# Side-chain edits in a minibinder against an IPExxxVDY family protein

The target, an IPExxxVDY family protein from Flavobacteriaceae: MAANYLTFCELDEQDYQIIAVHTVLQDYKLAYLLNNDLGFKFKRIVPDLDYVIEGKKAFFSSFEFEDSKNLIDWYLVKNKYKVKNIEGKSVGLFQTEDTFTSSYVYLQPEVKEADFIVKIQGDFSASKLKNLTQQINKIEGIVTAYAVDTVKLNHKEYLIF

The starting binder, 74 residues long: SSSYAGLSPGERRRELERLLELFEENLKFVLQVYEAFRARAGESEEARRELEEYLQIMREFMEDFMRKKRELLQ

In silico complex, binder last:
């Protein structure tokens, strides 16, 4: 039987964990606090992650930290993108300026309340995950952080970085 | 009343060394983010405003460092 490359990639994807983060912090402020308070070395990835989701272009800022000492690749990724839609409809006859509506698209819609996702690629124990989640929750500006059961995610292809 | 007022000369030196090490690492991050904002600033007015907001954050970062350094050197 021939080996399936997709099956190999799926096994590699199963070697990760996810923390959802709901916060009022901007992306660079959260990354800064993780670095300053928790000893990460996140750096901004350029360009942003880009996808077409529900027929709309969406861009998600992301940061990475290669933790070679622990053999872990860390990612901090924005989960929400605000899309501005200029309507330009017949109601616009009485509009003197561009009128637009806003909607959100999500990298992982099953966790819409999360502003960010932390992806942990590598061997990371359940006790370490619980402890890290507790540490993140103590950062000023964090509303909540919690581990996500990845089985509940329907768009895991957006977590391949 | 400085937050460092009760430190011995040796303790002040160690705190200054920690401050400089942390600043160096944080500065690398702050500048790396600045480069990301600068690269996009010409693309739209919104991107330009985002860069301007971030420049204020960089100023606050530098002012905080300079304040702490000054307190430790007194």
């Amino acid at each position: 039987m021939a080996a399936n490359y997709l099956t190999f990639c799926e096994l590699d994807e199963q070697d990760y964990q996810i923390i959802a983060v709901h916060t009022v912090l901007q992306d660079y402020k959260l990354a800064y606090l993780l670095n300053n308070d928790l000893g990460f070395k996140f750096k901004r990835i350029v360009p942003d992650l880009d996808y077409v989701i529900e027929g709309k272009k969406a861009f998600f800022s992301s940061f990475e930290f290669e933790d070679s000492k622990n053999l872990i690749d860390w990612y901090l990724v924005k989960n929400k993108y605000k899309v501005k839609n200029i309507e330009g409809k017949s109601v616009g006859l009485f509009q003197t300026e561009d009128t637009f509506t806003s909607s959100y698209v999500y990298l992982q819609p099953e966790v819409k309340e999360a502003d960010f996702i932390v992806k942990i690629q590598g061997d990371f124990s359940a006790s370490k995950l619980k402890n890290l989640t507790q540490q993140i929750n103590k950062i000023e500006g964090i509303v909540t952080a919690y581990a996500v059961d990845t089985v509940k995610l329907n768009h895991k292809e957006y977590l391949i970085f | 009343s400085s937050s460092y007022a009760g430190l011995s000369p040796g303790e002040r030196r160690r705190e200054l060394e920690r401050l400089l090490e942390l600043f160096e690492e944080n500065l690398k991050f702050v500048l790396q983010v600045y480069e990301a904002f600068r690269a996009r600033a010409g693309e739209s007015e919104e991107a330009r405003r985002e860069l301007e907001e971030y420049l204020q954050i960089m100023r606050e970062f530098m002012e905080d460092f300079m304040r702490k350094k000054r307190e430790l050197l007194q």

The target's site combined a helical surface bearing Y28, K29, A31, Y32, N35 and N36, a loop bearing K41, F42, K43, R44 and V46, and the strand residue F63. Binder helix 1 lay across these regions, while helix 2 met the target's Y28 and Y32.

All structures and effects on binding came from computation rather than experiment. Each mutant was compared with the baseline, the best design up to that point.

## F37H

Binder F37, on helix 1, rested against target Y28. With histidine there, predicted binding was far worse, and the edit was dropped. The mutant could not be placed reliably on the target; a smaller, more polar ring may have covered the tyrosine poorly in this design.

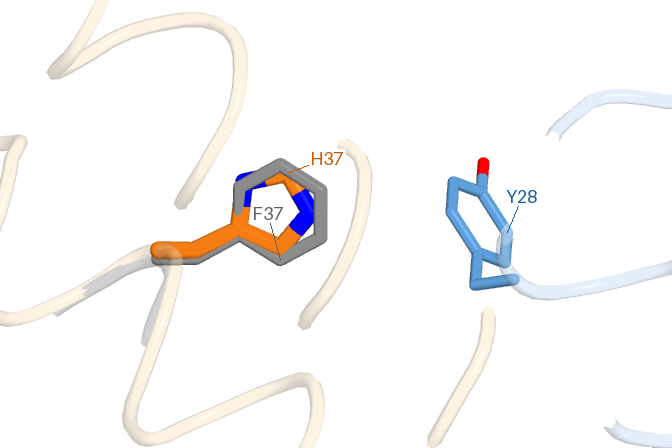
F37H overlaid on the baseline pose near target Y28, with the old side chain gray, the new one orange and target residues blue. These views use one predicted model apiece and draw its polar contacts as dashes; the discussion ignores those that don't recur across predictions.

## L22Q

Binder L22, on helix 1, only grazed target N36. Under L22Q, predicted affinity went up, and the mutant became the baseline. Glutamine hydrogen-bonded to the backbone and side chain of N36, which leucine's hydrocarbon could not do, and this plausibly helped.

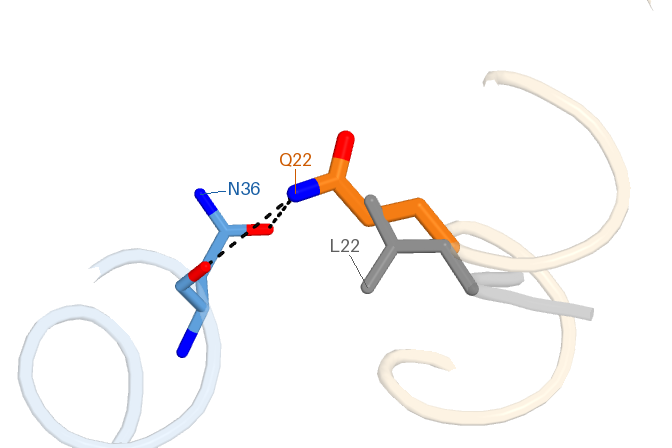
L22Q beside target N36.

## F29V

Binder F29, on helix 1, nestled among target A31, Y32, F42 and F63. Incorporating valine sharply reduced computed affinity, so phenylalanine stayed. No dependable binding arrangement emerged. Valine may have been too short for this largely aromatic patch.

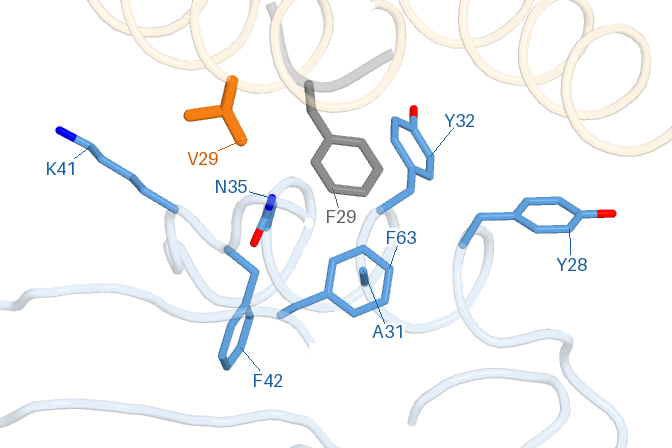
F29V among target Y28, A31, Y32, N35, K41, F42 and F63.

## Q22R

Arginine replaced binder Q22, a hydrogen-bonding partner of target N36. The mutant was predicted to associate about as readily as the baseline, which kept glutamine. Arginine merely brushed N36, so hydrogen bonding may not have been glutamine's whole advantage over leucine; polarity itself may have counted.

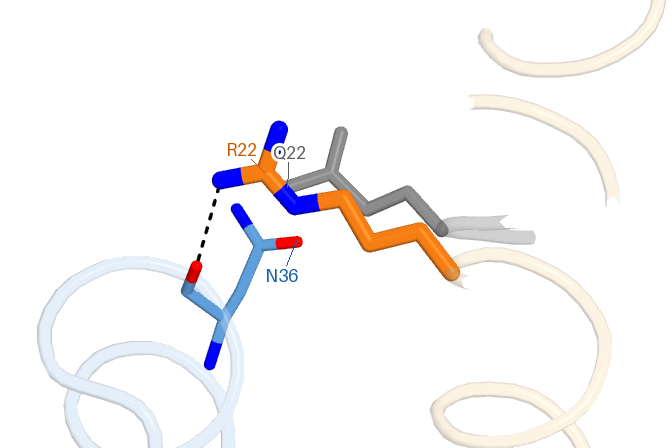
Q22R beside target N36.

## Q32M

Binder Q32, on helix 1, lay against target K43 and R44 and hydrogen-bonded to the R44 backbone. Introduced here, methionine severely compromised predicted affinity and was rejected. The model gave no trustworthy complex. A nonpolar side chain may have been poorly suited to the loop's polar backbone.

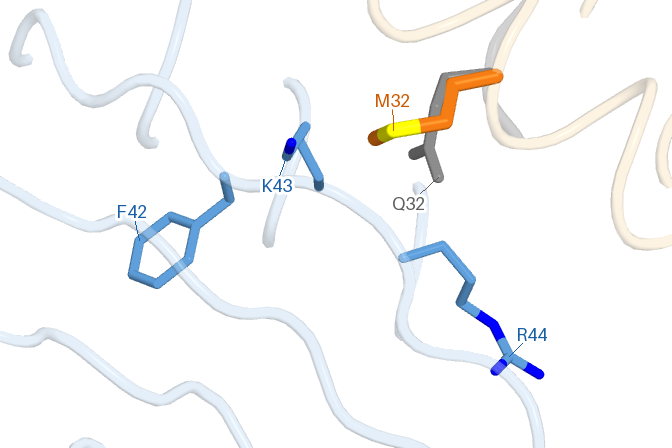
Q32M overlaid on the baseline pose near target F42, K43 and R44.

## A36Y

Binder A36, on helix 1, scarcely reached target R44 and V46. The tyrosine mutant performed better in the predictions and became the baseline, now L22Q/A36Y. Tyrosine packed against both loop residues and hydrogen-bonded to R44, apparently covering surface that alanine had left open.

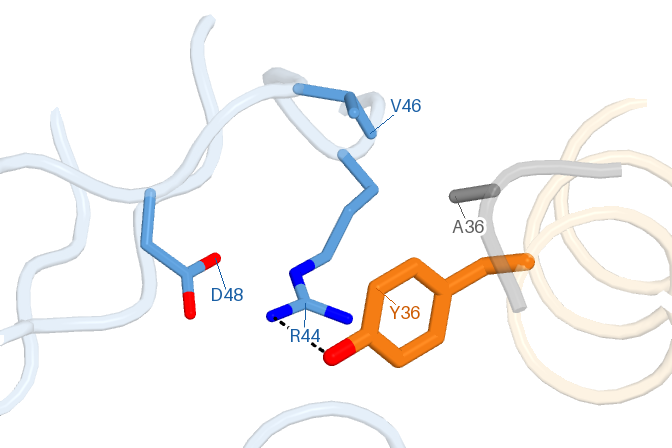
A36Y near target R44, V46 and D48.

## Y36E

Glutamate replaced binder Y36, which covered target R44 and V46. Modelled binding was far worse, and tyrosine stayed. Glutamate formed a salt bridge with R44 but no longer touched V46. Among other shifts, binder Q22 lost a hydrogen bond to target N36, and binder E60 paired with target K29. Complementary charge seemed a poor substitute for the ring's broad surface.

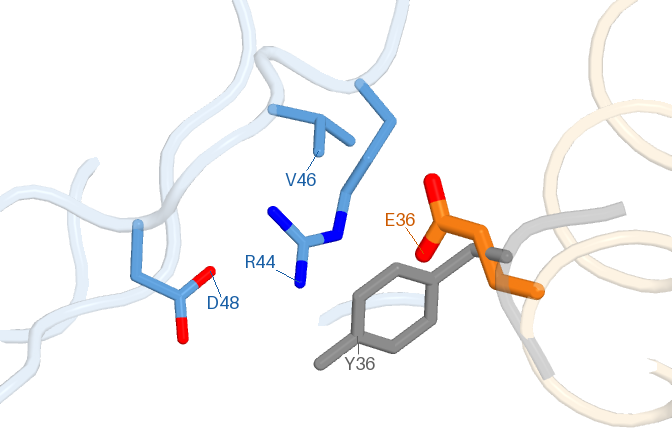
Y36E near target R44, V46 and D48.

## F37V

Binder F37 leaned on target Y28. Under F37V, predicted affinity fell steeply, and the baseline stood. Valine made no lasting contact with the target, probably because it could not span the gap.

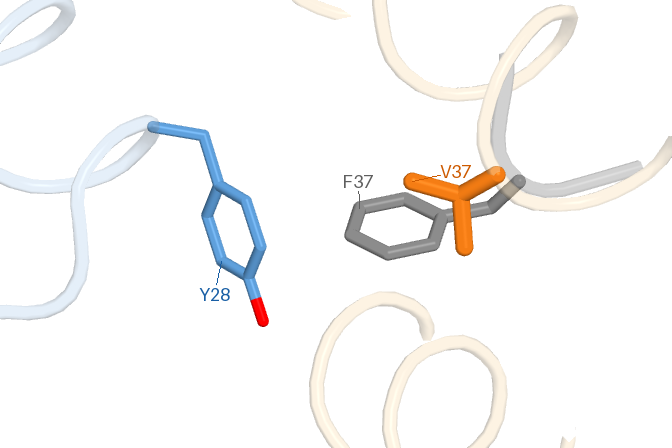
F37V near target Y28.

## Y36F

Binder Y36 hydrogen-bonded to target R44 and packed against R44 and V46. Incorporating phenylalanine scarcely altered computed affinity, and the baseline kept tyrosine. The hydrogen bond vanished while the packing survived, suggesting that the ring mattered more than its hydroxyl.

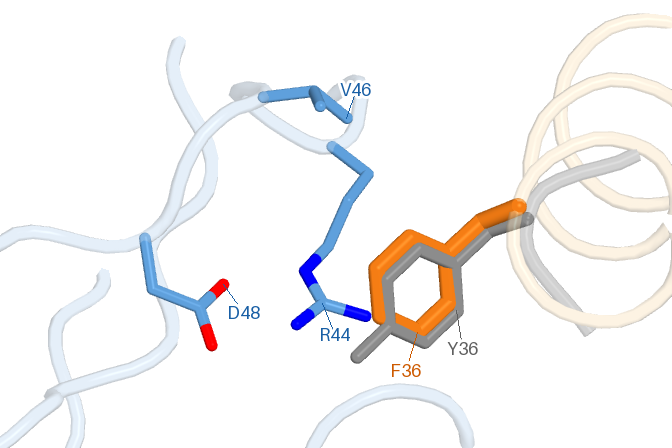
Y36F near target R44, V46 and D48.

## V33T

Binder V33, on helix 1, touched target Y28. The threonine mutant was predicted to associate far less readily and was set aside. Threonine still met Y28, although binder I57 lost contact with target K29. These contacts hardly explained so large a loss; burying a hydroxyl in place of a methyl group may have been costly.

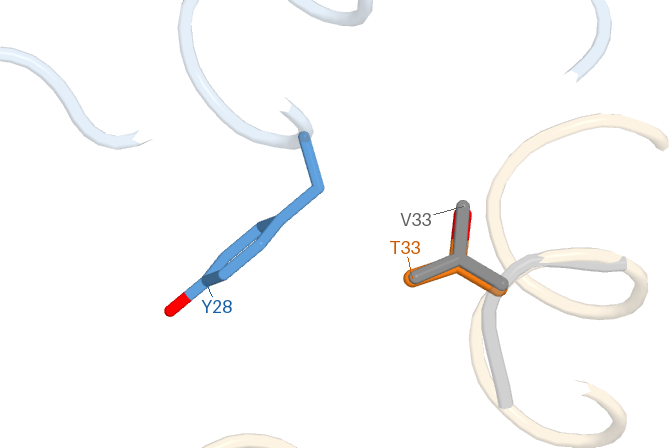
V33T beside target Y28.

## Y36Q

Binder Y36 bridged target R44 and V46. Introduced in its place, glutamine compromised predicted affinity and was not kept. It retained the V46 contact but lost R44, consistent with a need for an aromatic ring to cover both.

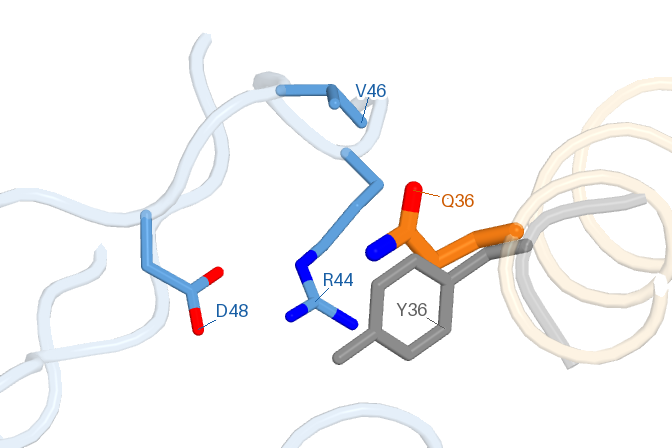
Y36Q near target R44, V46 and D48.

## N26V

Binder N26, on helix 1, lay against target Y32 and hydrogen-bonded to target N36. The valine mutant performed on par with the baseline in the model, and asparagine stayed. Valine packed against target Y32, N35 and N36. Other contacts shifted too, including a new salt bridge from binder E60 to target K29, so the gains may have offset lost hydrogen bonds.

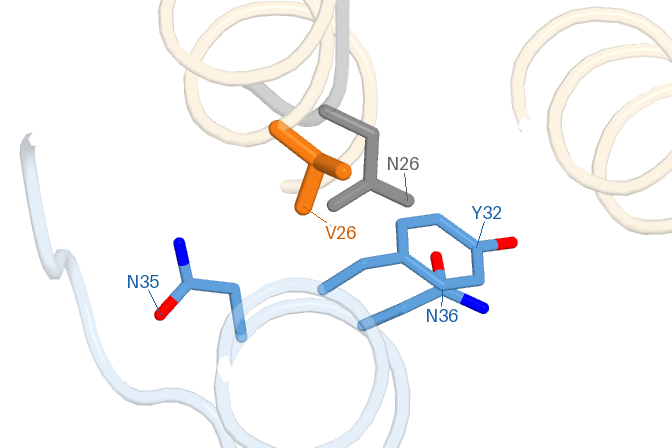
N26V beside target Y32, N35 and N36.

## F29M

In this baseline, binder F29 contacted target Y28, A31, Y32, F42, K43 and F63. Under F29M, predicted binding was far worse, and the edit was dropped. The mutant's position on the target was uncertain. Flexible methionine may have been unable to hold this version of the interface in place.

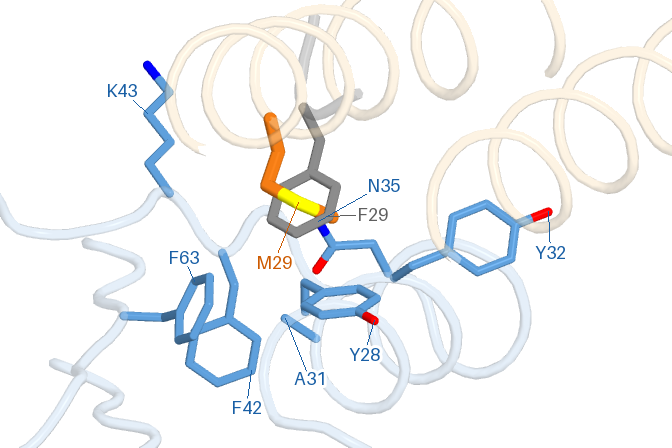
F29M among target Y28, A31, Y32, N35, F42, K43 and F63.

## F29I

Isoleucine replaced binder F29 in the same patch, around target Y32, F42 and F63. Predicted affinity held roughly steady, and phenylalanine was retained. Isoleucine touched target K41 and K43 instead. Binder E25 gained a salt bridge to target K41 and binder E53 a hydrogen bond to target Y28, while binder Q22 lost its bonds to target N36. The tie may therefore have reflected a compensating rearrangement.

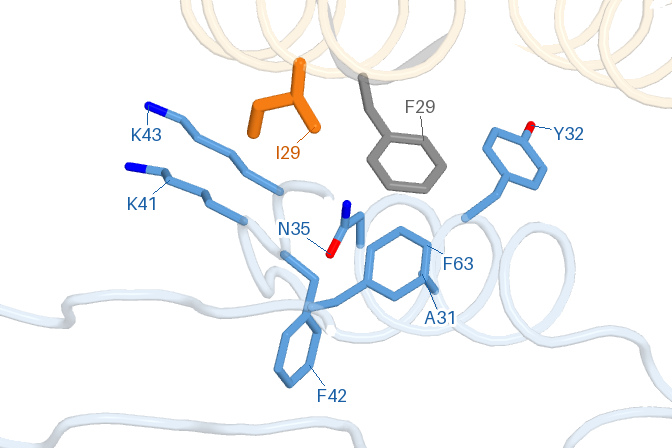
F29I among target A31, Y32, N35, K41, F42, K43 and F63.

## I57F

Binder I57, on helix 2, sat against target Y28 and K29. Incorporating phenylalanine boosted computed affinity, and the edit joined the baseline. The ring kept both contacts and also reached target Y32, although binder F29 and V33 no longer touched Y28. Broader coverage of the target's helical surface was the likely benefit.

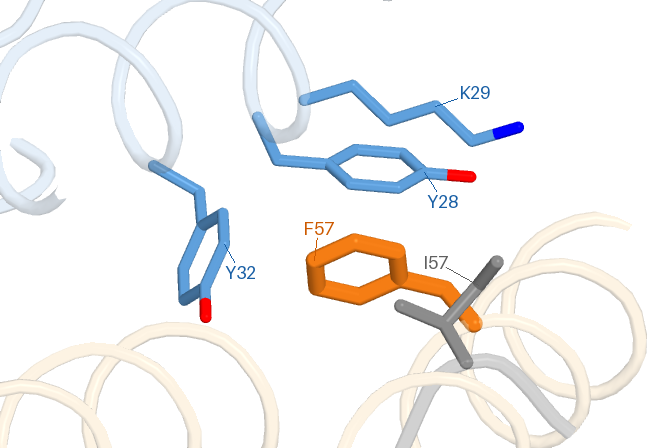
I57F beside target Y28, K29 and Y32.

## F37H on the L22Q/A36Y/I57F baseline

Binder F37 still rested on target Y28. The histidine mutant was predicted to associate about as readily as the baseline, which kept F37. Histidine only skimmed target Y28 and R44. Since the same edit had been very costly in the starting design, the contacts added in between may have reduced reliance on this position.

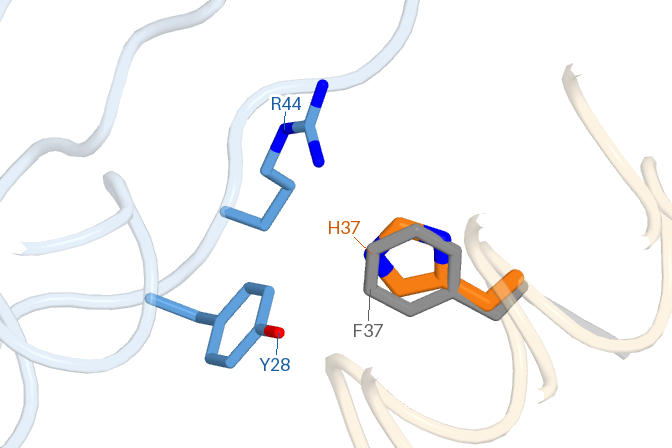
F37H near target Y28 and R44.

## F29M on the L22Q/A36Y/I57F baseline

Binder F29 now contacted target A31, Y32, F42, K43 and F63. Introduced here, methionine roughly conserved predicted affinity but was not adopted. It kept all these partners except K43. Only I57F distinguished this mutant from the earlier F29M, suggesting that the ring on helix 2 steadied the interface enough to accommodate a flexible side chain.

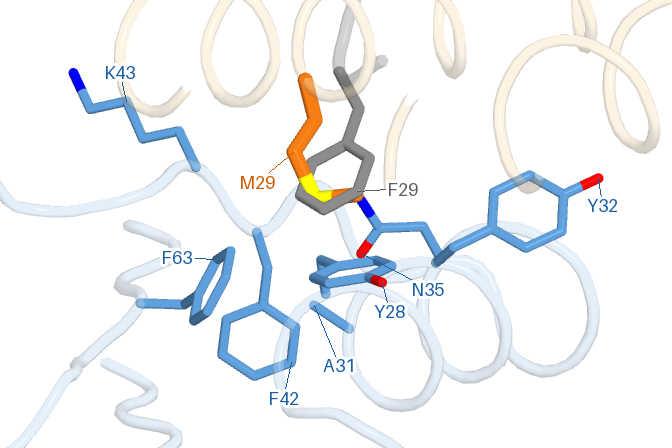
F29M among target Y28, A31, Y32, N35, F42, K43 and F63.

## Q32D

Binder Q32 still lay along target K43 and R44, bonded to the R44 backbone. The aspartate mutant performed on par with the baseline in the predictions, and glutamine stayed. Aspartate made only glancing contact with either residue. Its negative charge may have compensated near this basic loop, as methionine could not, although the two were tried on different baselines.

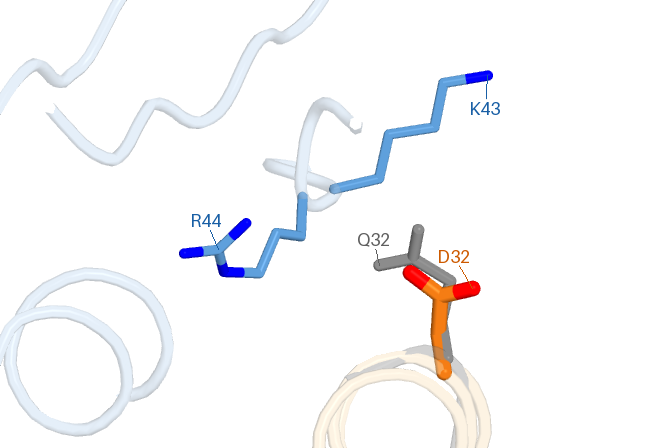
Q32D beside target K43 and R44.

## L22Q/A36Y/I57F and the preferences of the site

The best design carried L22Q/A36Y/I57F. It was predicted to bind far better than the starting binder, and its interface was modelled with confidence.

Its sequence: SSSYAGLSPGERRRELERLLEQFEENLKFVLQVYEYFRARAGESEEARRELEEYLQFMREFMEDFMRKKRELLQ

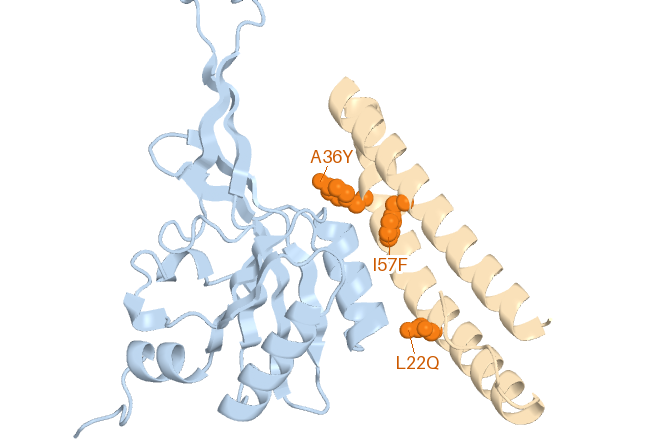
The whole final complex, with the target pale blue, the binder pale orange and the side chains changed by L22Q/A36Y/I57F as orange spheres.

The predictions favored aromatic coverage across the site: binder F29 against target A31, Y32, F42 and F63; binder F57 across target Y28, K29 and Y32; binder F37 on target Y28; and tyrosine or phenylalanine at binder position 36 against target R44. Binder V30, Y54 and F61 also touched the target's tyrosines but were never varied. Polar side chains were favored at binder position 22 (glutamine or arginine) near target N36, and at position 32 (glutamine or aspartate) beside the basic loop. Position 26 accepted asparagine or valine.

The predictions argued against threonine at binder position 33, methionine at 32, glutamate or glutamine at 36, and valine at 29 or 37. Isoleucine at 29 was tolerated with rearranged contacts. Methionine at 29 and histidine at 37 were tolerated only on the strongest baseline, so phenylalanine remained the safer predicted choice at both.